The starting design was a nanobody of 113 residues, modelled against a nuclear transport factor 2 family protein from Actinomycetota. Every structure described here was computed, and every effect on binding is a prediction rather than a measurement.

Target sequence: MNPRRLTYTSALERWDRDGIVDALSEDVVIHVAVHDGAMPGKDIARFLFGVLAEELGPMHVTDEIMEDHKAVVLFETSIGEHTAQGLNVMTLDPAGAITELTVFFRPLESLQRIADVIGARMAARFGPAPP

Starting nanobody: DVQLVESGGGLVQPGGSLRLSCAASESISNIRVIAWYRQGPGEQRELVAVIDNKGNTLYADSVKGRFTISRDNAKNMVYLLMSNLRPEDTAVYYCNRSSSGPWGQGTQVTVSS

Residues are numbered sequentially along each chain, without an antibody numbering scheme. The nanobody used all three of its binding loops, the CDRs, and part of its framework. In CDR1, Arg32 lay against the target's Asp27 and Thr99, and Val33 against Asp27, Pro40 and Gly41. In CDR2, Val50 and Asp52 met the target's Pro40, Asn56 met Ala38, and Leu58 met Ile44. Ser98 of CDR3 hydrogen-bonded to the target's Glu26. From the framework, Tyr37 and Leu47 reached the target's helical Asp43 and Ile44, while Asp61 and Lys64 reached its Arg125 and Gly127. All replacements were made in the nanobody, each time on the best design so far.

The first step was L58Y in CDR2, where the leucine had rested on the target's Ile44. The interaction made by this variant was predicted to be far weaker than that of the starting design, and no reliable bound arrangement emerged. A rigid aromatic ring may have been too bulky for the space beside Ile44.

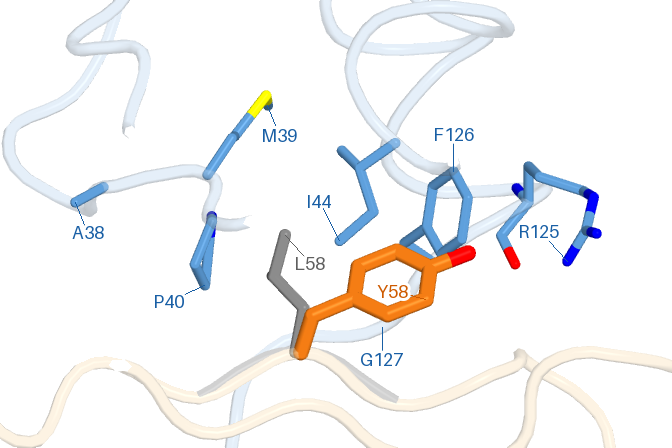
L58Y is laid onto the earlier design's pose near the target's Met39, Ile44 and Phe126, with the old side chain gray, the new one orange and target residues blue. The close-ups each come from a single predicted structure, whose polar contacts are dashed; the text counts only contacts that most of the models share.

Next came R32L in CDR1. The arginine had lain against the target's Asp27 and hydrogen-bonded to both the side chain and backbone of Thr99. As a result of R32L, much of the predicted affinity was lost, and the nanobody could not be placed with confidence. Leucine is shorter and has no side-chain hydrogen-bond donors, so it probably left this polar, acidic patch without a suitable partner.

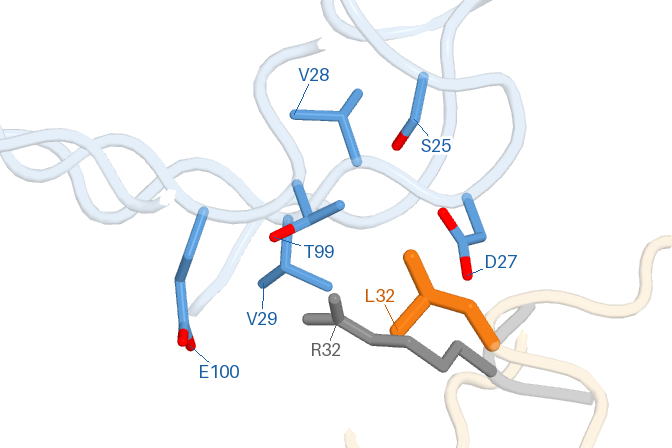
R32L is overlaid on the earlier pose, with the target's Asp27, Thr99 and Glu100 nearby.

The third step, L58M/S100D, changed the CDR2 leucine on the target's Ile44 and a CDR3 serine that only grazed Glu26. Engineered into the starting design, the pair greatly tightened predicted binding, and it was carried forward. Met58 kept Ile44 and also reached the target's Met39, Phe126, Gly127 and Pro128. The nanobody's Leu47 gained contact with Phe126, and its Tyr59 with Pro128. Asp100, meanwhile, sat near the like charge of Glu26. A flexible, unbranched methionine plausibly fitted a hydrophobic space that tyrosine could not, although neither replacement was tested alone and the credit belongs to the pair.

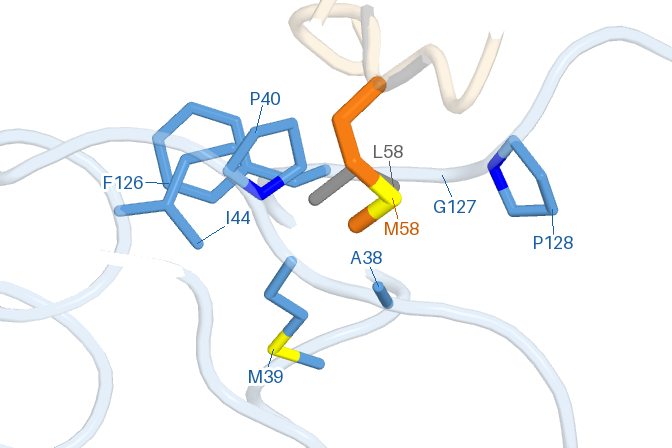
L58M is shown among the target's Met39, Ile44, Phe126, Gly127 and Pro128.

N56G removed the CDR2 side chain that had touched the target's Ala38. Were the binder to take on this replacement, the expected result would be a large loss of binding. The model gave no trustworthy pose. One small contact seems little to account for so much, and the added freedom of a glycine backbone may also have unsettled the loop.

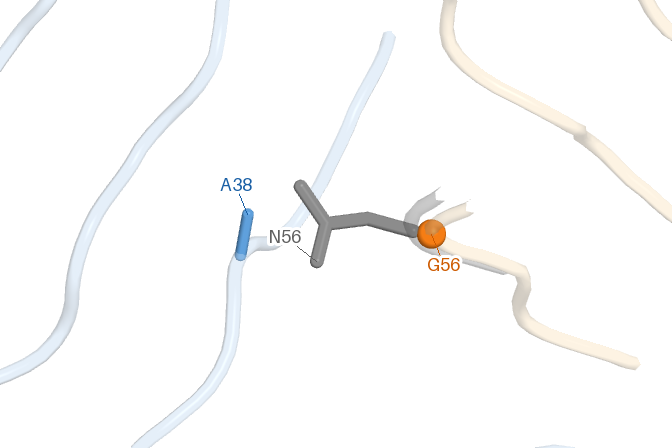
The site of N56G is shown beside the target's Ala38.

Y59F took the hydroxyl off a CDR2 tyrosine that lay on the target's Pro128 and Ala129 and made a backbone-to-backbone hydrogen bond with Gly127. With this replacement, predicted binding stayed about where it was, and the tyrosine was retained. Phe59 kept the backbone bond and the Ala129 contact but lost Pro128, while the nanobody's Ser99 gained a backbone hydrogen bond to the target's Asp43. The hydroxyl apparently contributed little.

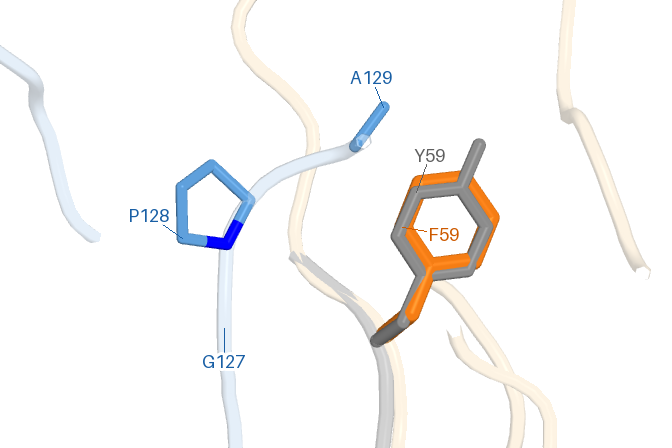
Y59F is shown against the target's Gly127, Pro128 and Ala129.

The sixth step, D52M/N56G, altered two CDR2 residues, the aspartate on the target's Pro40 and the asparagine on Ala38. The variant's modelled interaction lost a great deal of strength against the best design so far, and its position on the target was uncertain. Because N56G had done similar damage alone, this step said little about methionine at position 52.

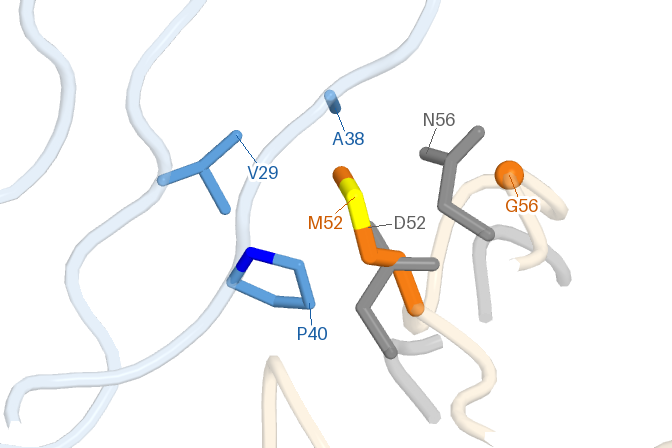
D52M/N56G is shown with the target's Val29, Ala38 and Pro40.

I34L exchanged a CDR1 isoleucine, which had no steady contact with the target, for its isomer. As a result, predicted affinity was gained, and the leucine was kept. Leu34 made no steady contact either, but the nanobody's Arg32 now touched the target's Val29 and its Val50 touched Ile44. Asp100 traded its closeness to Glu26 for a salt bridge with the target's Lys42. The effect was presumably indirect, with altered packing inside the nanobody adjusting how its loops were presented.

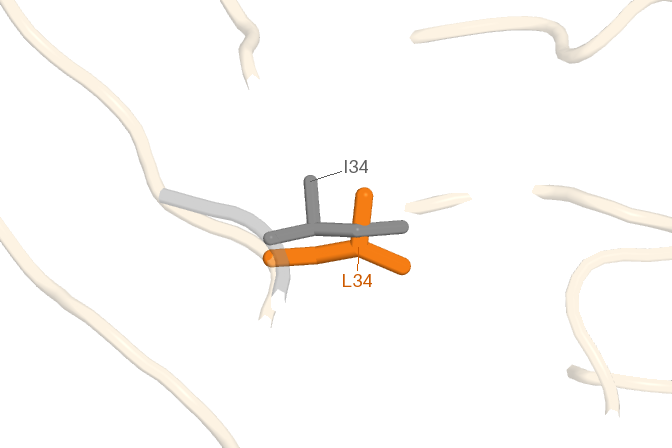
I34L is shown with no target residue close enough to be drawn.

T57A shortened a CDR2 threonine that only brushed the target's Gly127, Pro128 and Ala129. Built into the best design so far, it tightened modelled binding and was adopted. Ala57 still barely reached Pro128 and Ala129, while in CDR3 Arg97 formed a salt bridge with the target's Glu26. The local contacts did not explain the gain, though a smaller side chain may have let the neighbouring residues settle more comfortably.

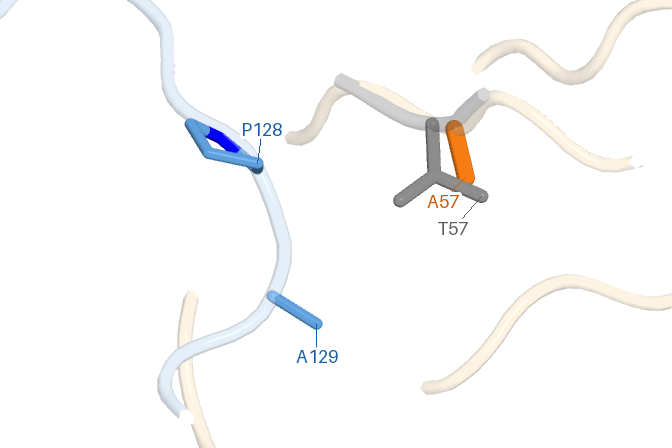
T57A is shown near the target's Pro128 and Ala129.

The ninth step was V50S, at a CDR2 valine that packed against the target's Pro40 and Ile44. Were the binder to take it on, the computed result would be a severe loss of binding, so the valine stayed. Ser50 still touched Pro40 and even hydrogen-bonded to its backbone, but it no longer reached Ile44. Three other contacts disappeared: the nanobody's Arg32 with the target's Thr99 backbone, Tyr37 packing with Asp43, and Leu47 with Phe126. A new hydrogen bond was evidently poor compensation for a well-fitted nonpolar group, perhaps because a hydroxyl must give up water to be buried.

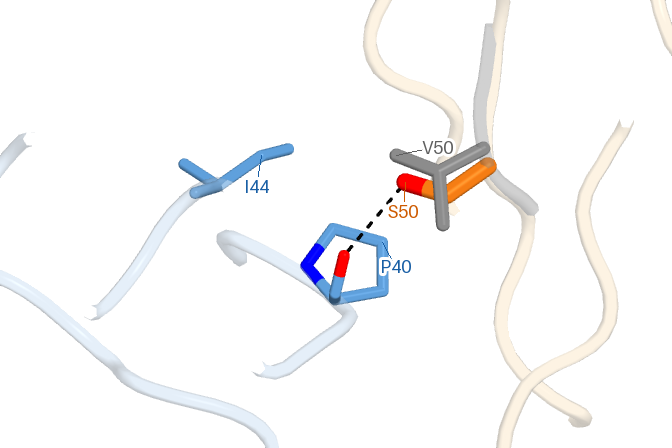
V50S is shown facing the target's Pro40 and Ile44.

N53D put a negative charge on a CDR2 position that had no steady target contact. With this replacement, predicted binding went up, and the variant became the best design so far. Asp53 also stayed clear of the target. Elsewhere, the nanobody's Arg32 gained a backbone hydrogen bond to the target's Asp27, Met58 exchanged Pro128 for Pro40, and Asp61 lost a contact with Ala124. These shifts suggested a small reseating but offered no clear cause for the improvement.

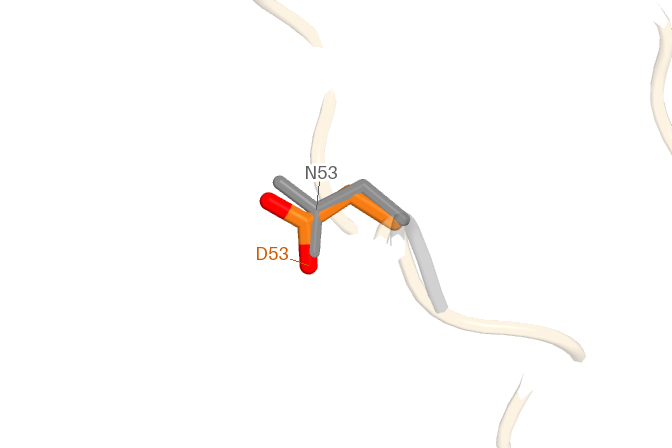
N53D is shown without target residues, none being near enough to draw.

V33K replaced the CDR1 valine that sat against the target's Asp27, Pro40 and Gly41 and made a backbone hydrogen bond to Asp27. The interaction made by the variant was predicted to be much weaker, and no convincing complex was found. Although acidic target residues were nearby, a long, charged lysine probably could not be accommodated in a spot that had held a compact valine.

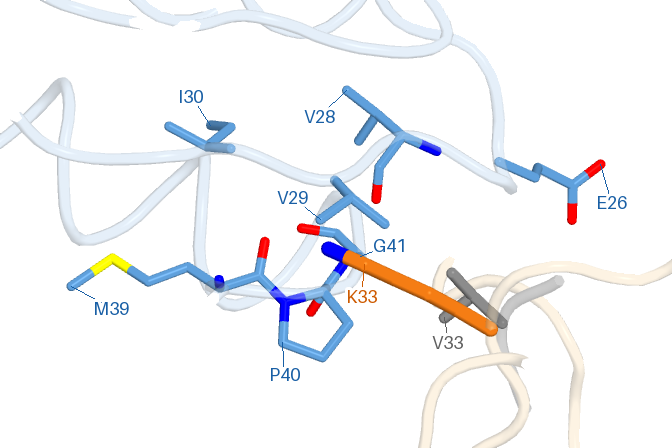
V33K is placed on the earlier pose among the target's Glu26, Val29, Pro40 and Gly41.

S99D changed a CDR3 serine that hydrogen-bonded to the target's Asp43. As a result, some predicted affinity was lost, and the serine remained. Asp99 lay against Asp43, bringing two negative charges together. Repulsion in place of a hydrogen bond was the likely cause.

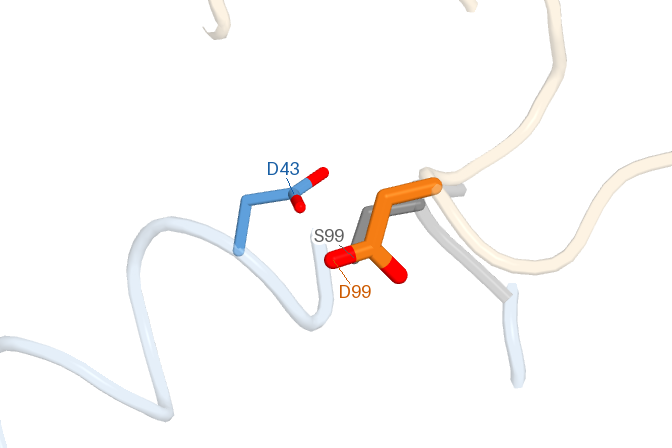
S99D is shown next to the target's Asp43.

A57G trimmed the CDR2 alanine, which only skimmed the target's Gly127, Pro128 and Ala129. Introduced into the best design so far, it roughly preserved modelled binding, and the alanine was left in place. Gly57 made the same faint contacts. The nanobody's Met58 regained the target's Pro128 but lost Met39, and Asp61 regained Ala124. Since glycine matched alanine and alanine had bettered threonine, smallness seemed to be what suited this position.

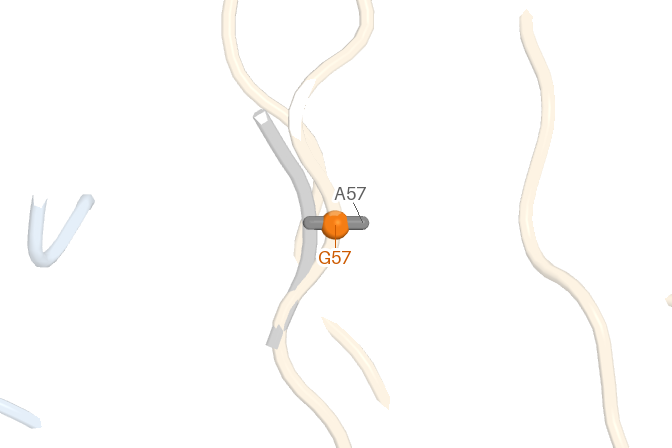
A57G is shown with no target residue within drawing range.

Y59D returned to the CDR2 tyrosine that lay over the target's Pro128 and Ala129 and bonded to Gly127 through its backbone. Were the binder to carry this replacement, a large loss of binding would be expected. Asp59 kept the backbone bond and Ala129 but lost Pro128. The nanobody's Asp61 gained the target's Ala124, but Lys64 left Gly127, and Asp100 lost its Lys42 salt bridge and again approached Glu26. Phenylalanine had also lost Pro128 without harm, so the likelier problem was exchanging an aromatic ring for a small, charged group beside this nonpolar loop.

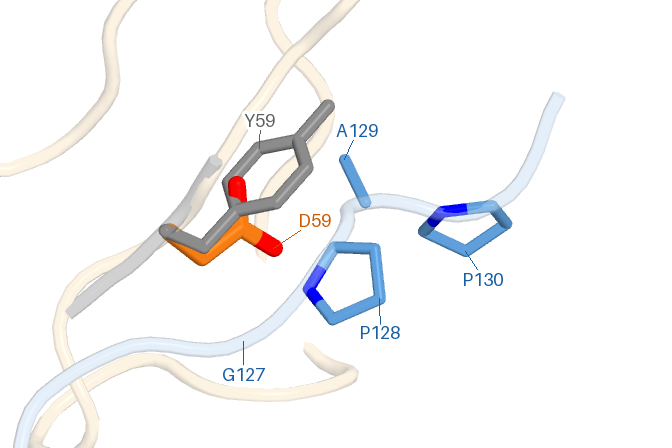
Y59D is shown alongside the target's Gly127, Pro128, Ala129 and Pro130.

D52F/D100E changed the CDR2 aspartate on the target's Pro40 and the CDR3 aspartate paired with Lys42. With both replacements made, predicted binding fell sharply, and no dependable pose remained. Phenylalanine might have crowded Pro40, or the longer glutamate might have disturbed the salt bridge, but this step could not separate the two.

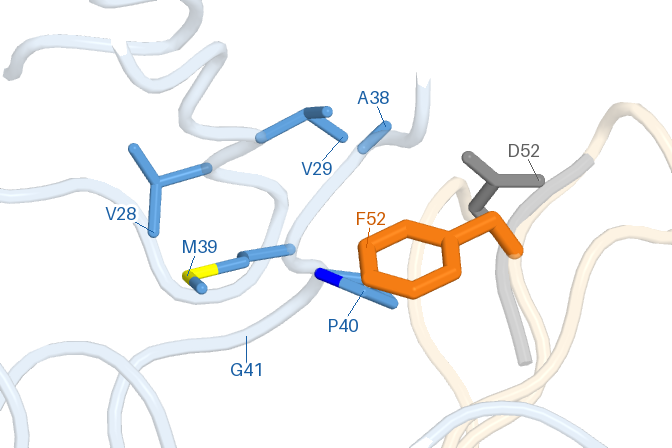
D52F is superimposed on the earlier pose near the target's Val29, Ala38 and Pro40.

V50F put an aromatic ring in place of the CDR2 valine between the target's Pro40 and Ile44. The variant's computed interaction lost much of its strength against the best design so far, and the model could not settle on a bound position. Taken with V50S, this suggested a close-fitting nonpolar site, for which serine was too small and polar and phenylalanine too large.

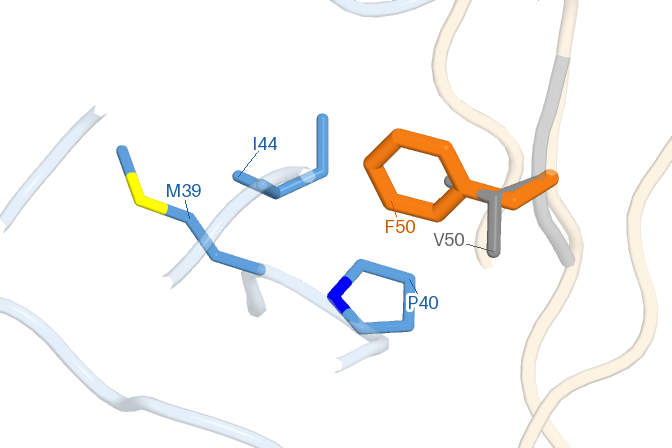
V50F is laid over the earlier pose beside the target's Met39, Pro40 and Ile44.

The best design overall was the one reached in the tenth step, carrying I34L/N53D/T57A/L58M/S100D. Its interface was modelled with confidence, and it was predicted to bind far better than the starting nanobody.

Final nanobody: DVQLVESGGGLVQPGGSLRLSCAASESISNIRVLAWYRQGPGEQRELVAVIDDKGNAMYADSVKGRFTISRDNAKNMVYLLMSNLRPEDTAVYYCNRSSDGPWGQGTQVTVSS

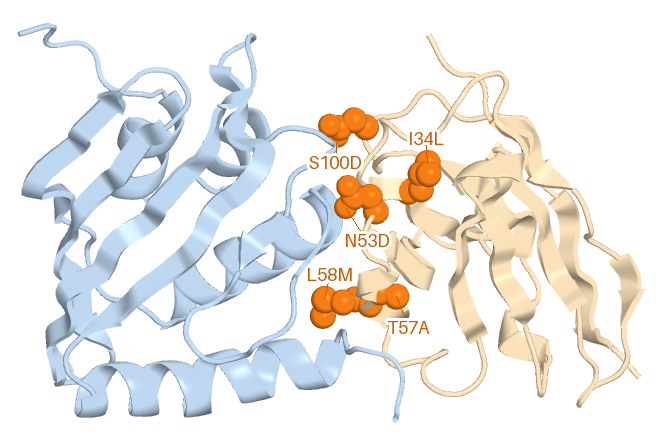
The whole final complex is shown with the target pale blue, the nanobody pale orange and the side chains that differ from the start as orange spheres.

The predictions favored a binder that fitted closely over the target's nonpolar patch of Met39, Pro40, Ile44 and Phe126. That meant compact valines at binder positions 33 and 50, supported by Leu47, and a flexible methionine at 58, although that methionine was only tested together with Asp100. Along the target's Gly127 to Ala129 loop, they favored an aromatic residue at 59 and a small one at 57, with Asp61 and Lys64 making further contacts nearby.

Around that patch, they favored complementary polar groups. In the final model, the binder's Arg32 bonded to the target's Thr99 backbone and formed a salt bridge with Glu100, Arg97 paired with Asp27, and Asp100 paired with Lys42. The neutral hydroxyls of the binder's Tyr37 and Ser99 served the target's Asp43. Leu34 and Asp53 were preferred despite making no steady target contact, and Asp52 was retained without ever being tested alone.

The predictions argued against aromatic bulk at binder positions 50 and 58, serine at 50, lysine at 33, leucine at 32, glycine at 56, and a negative charge at 59 or at 99, where it faced the target's Asp43.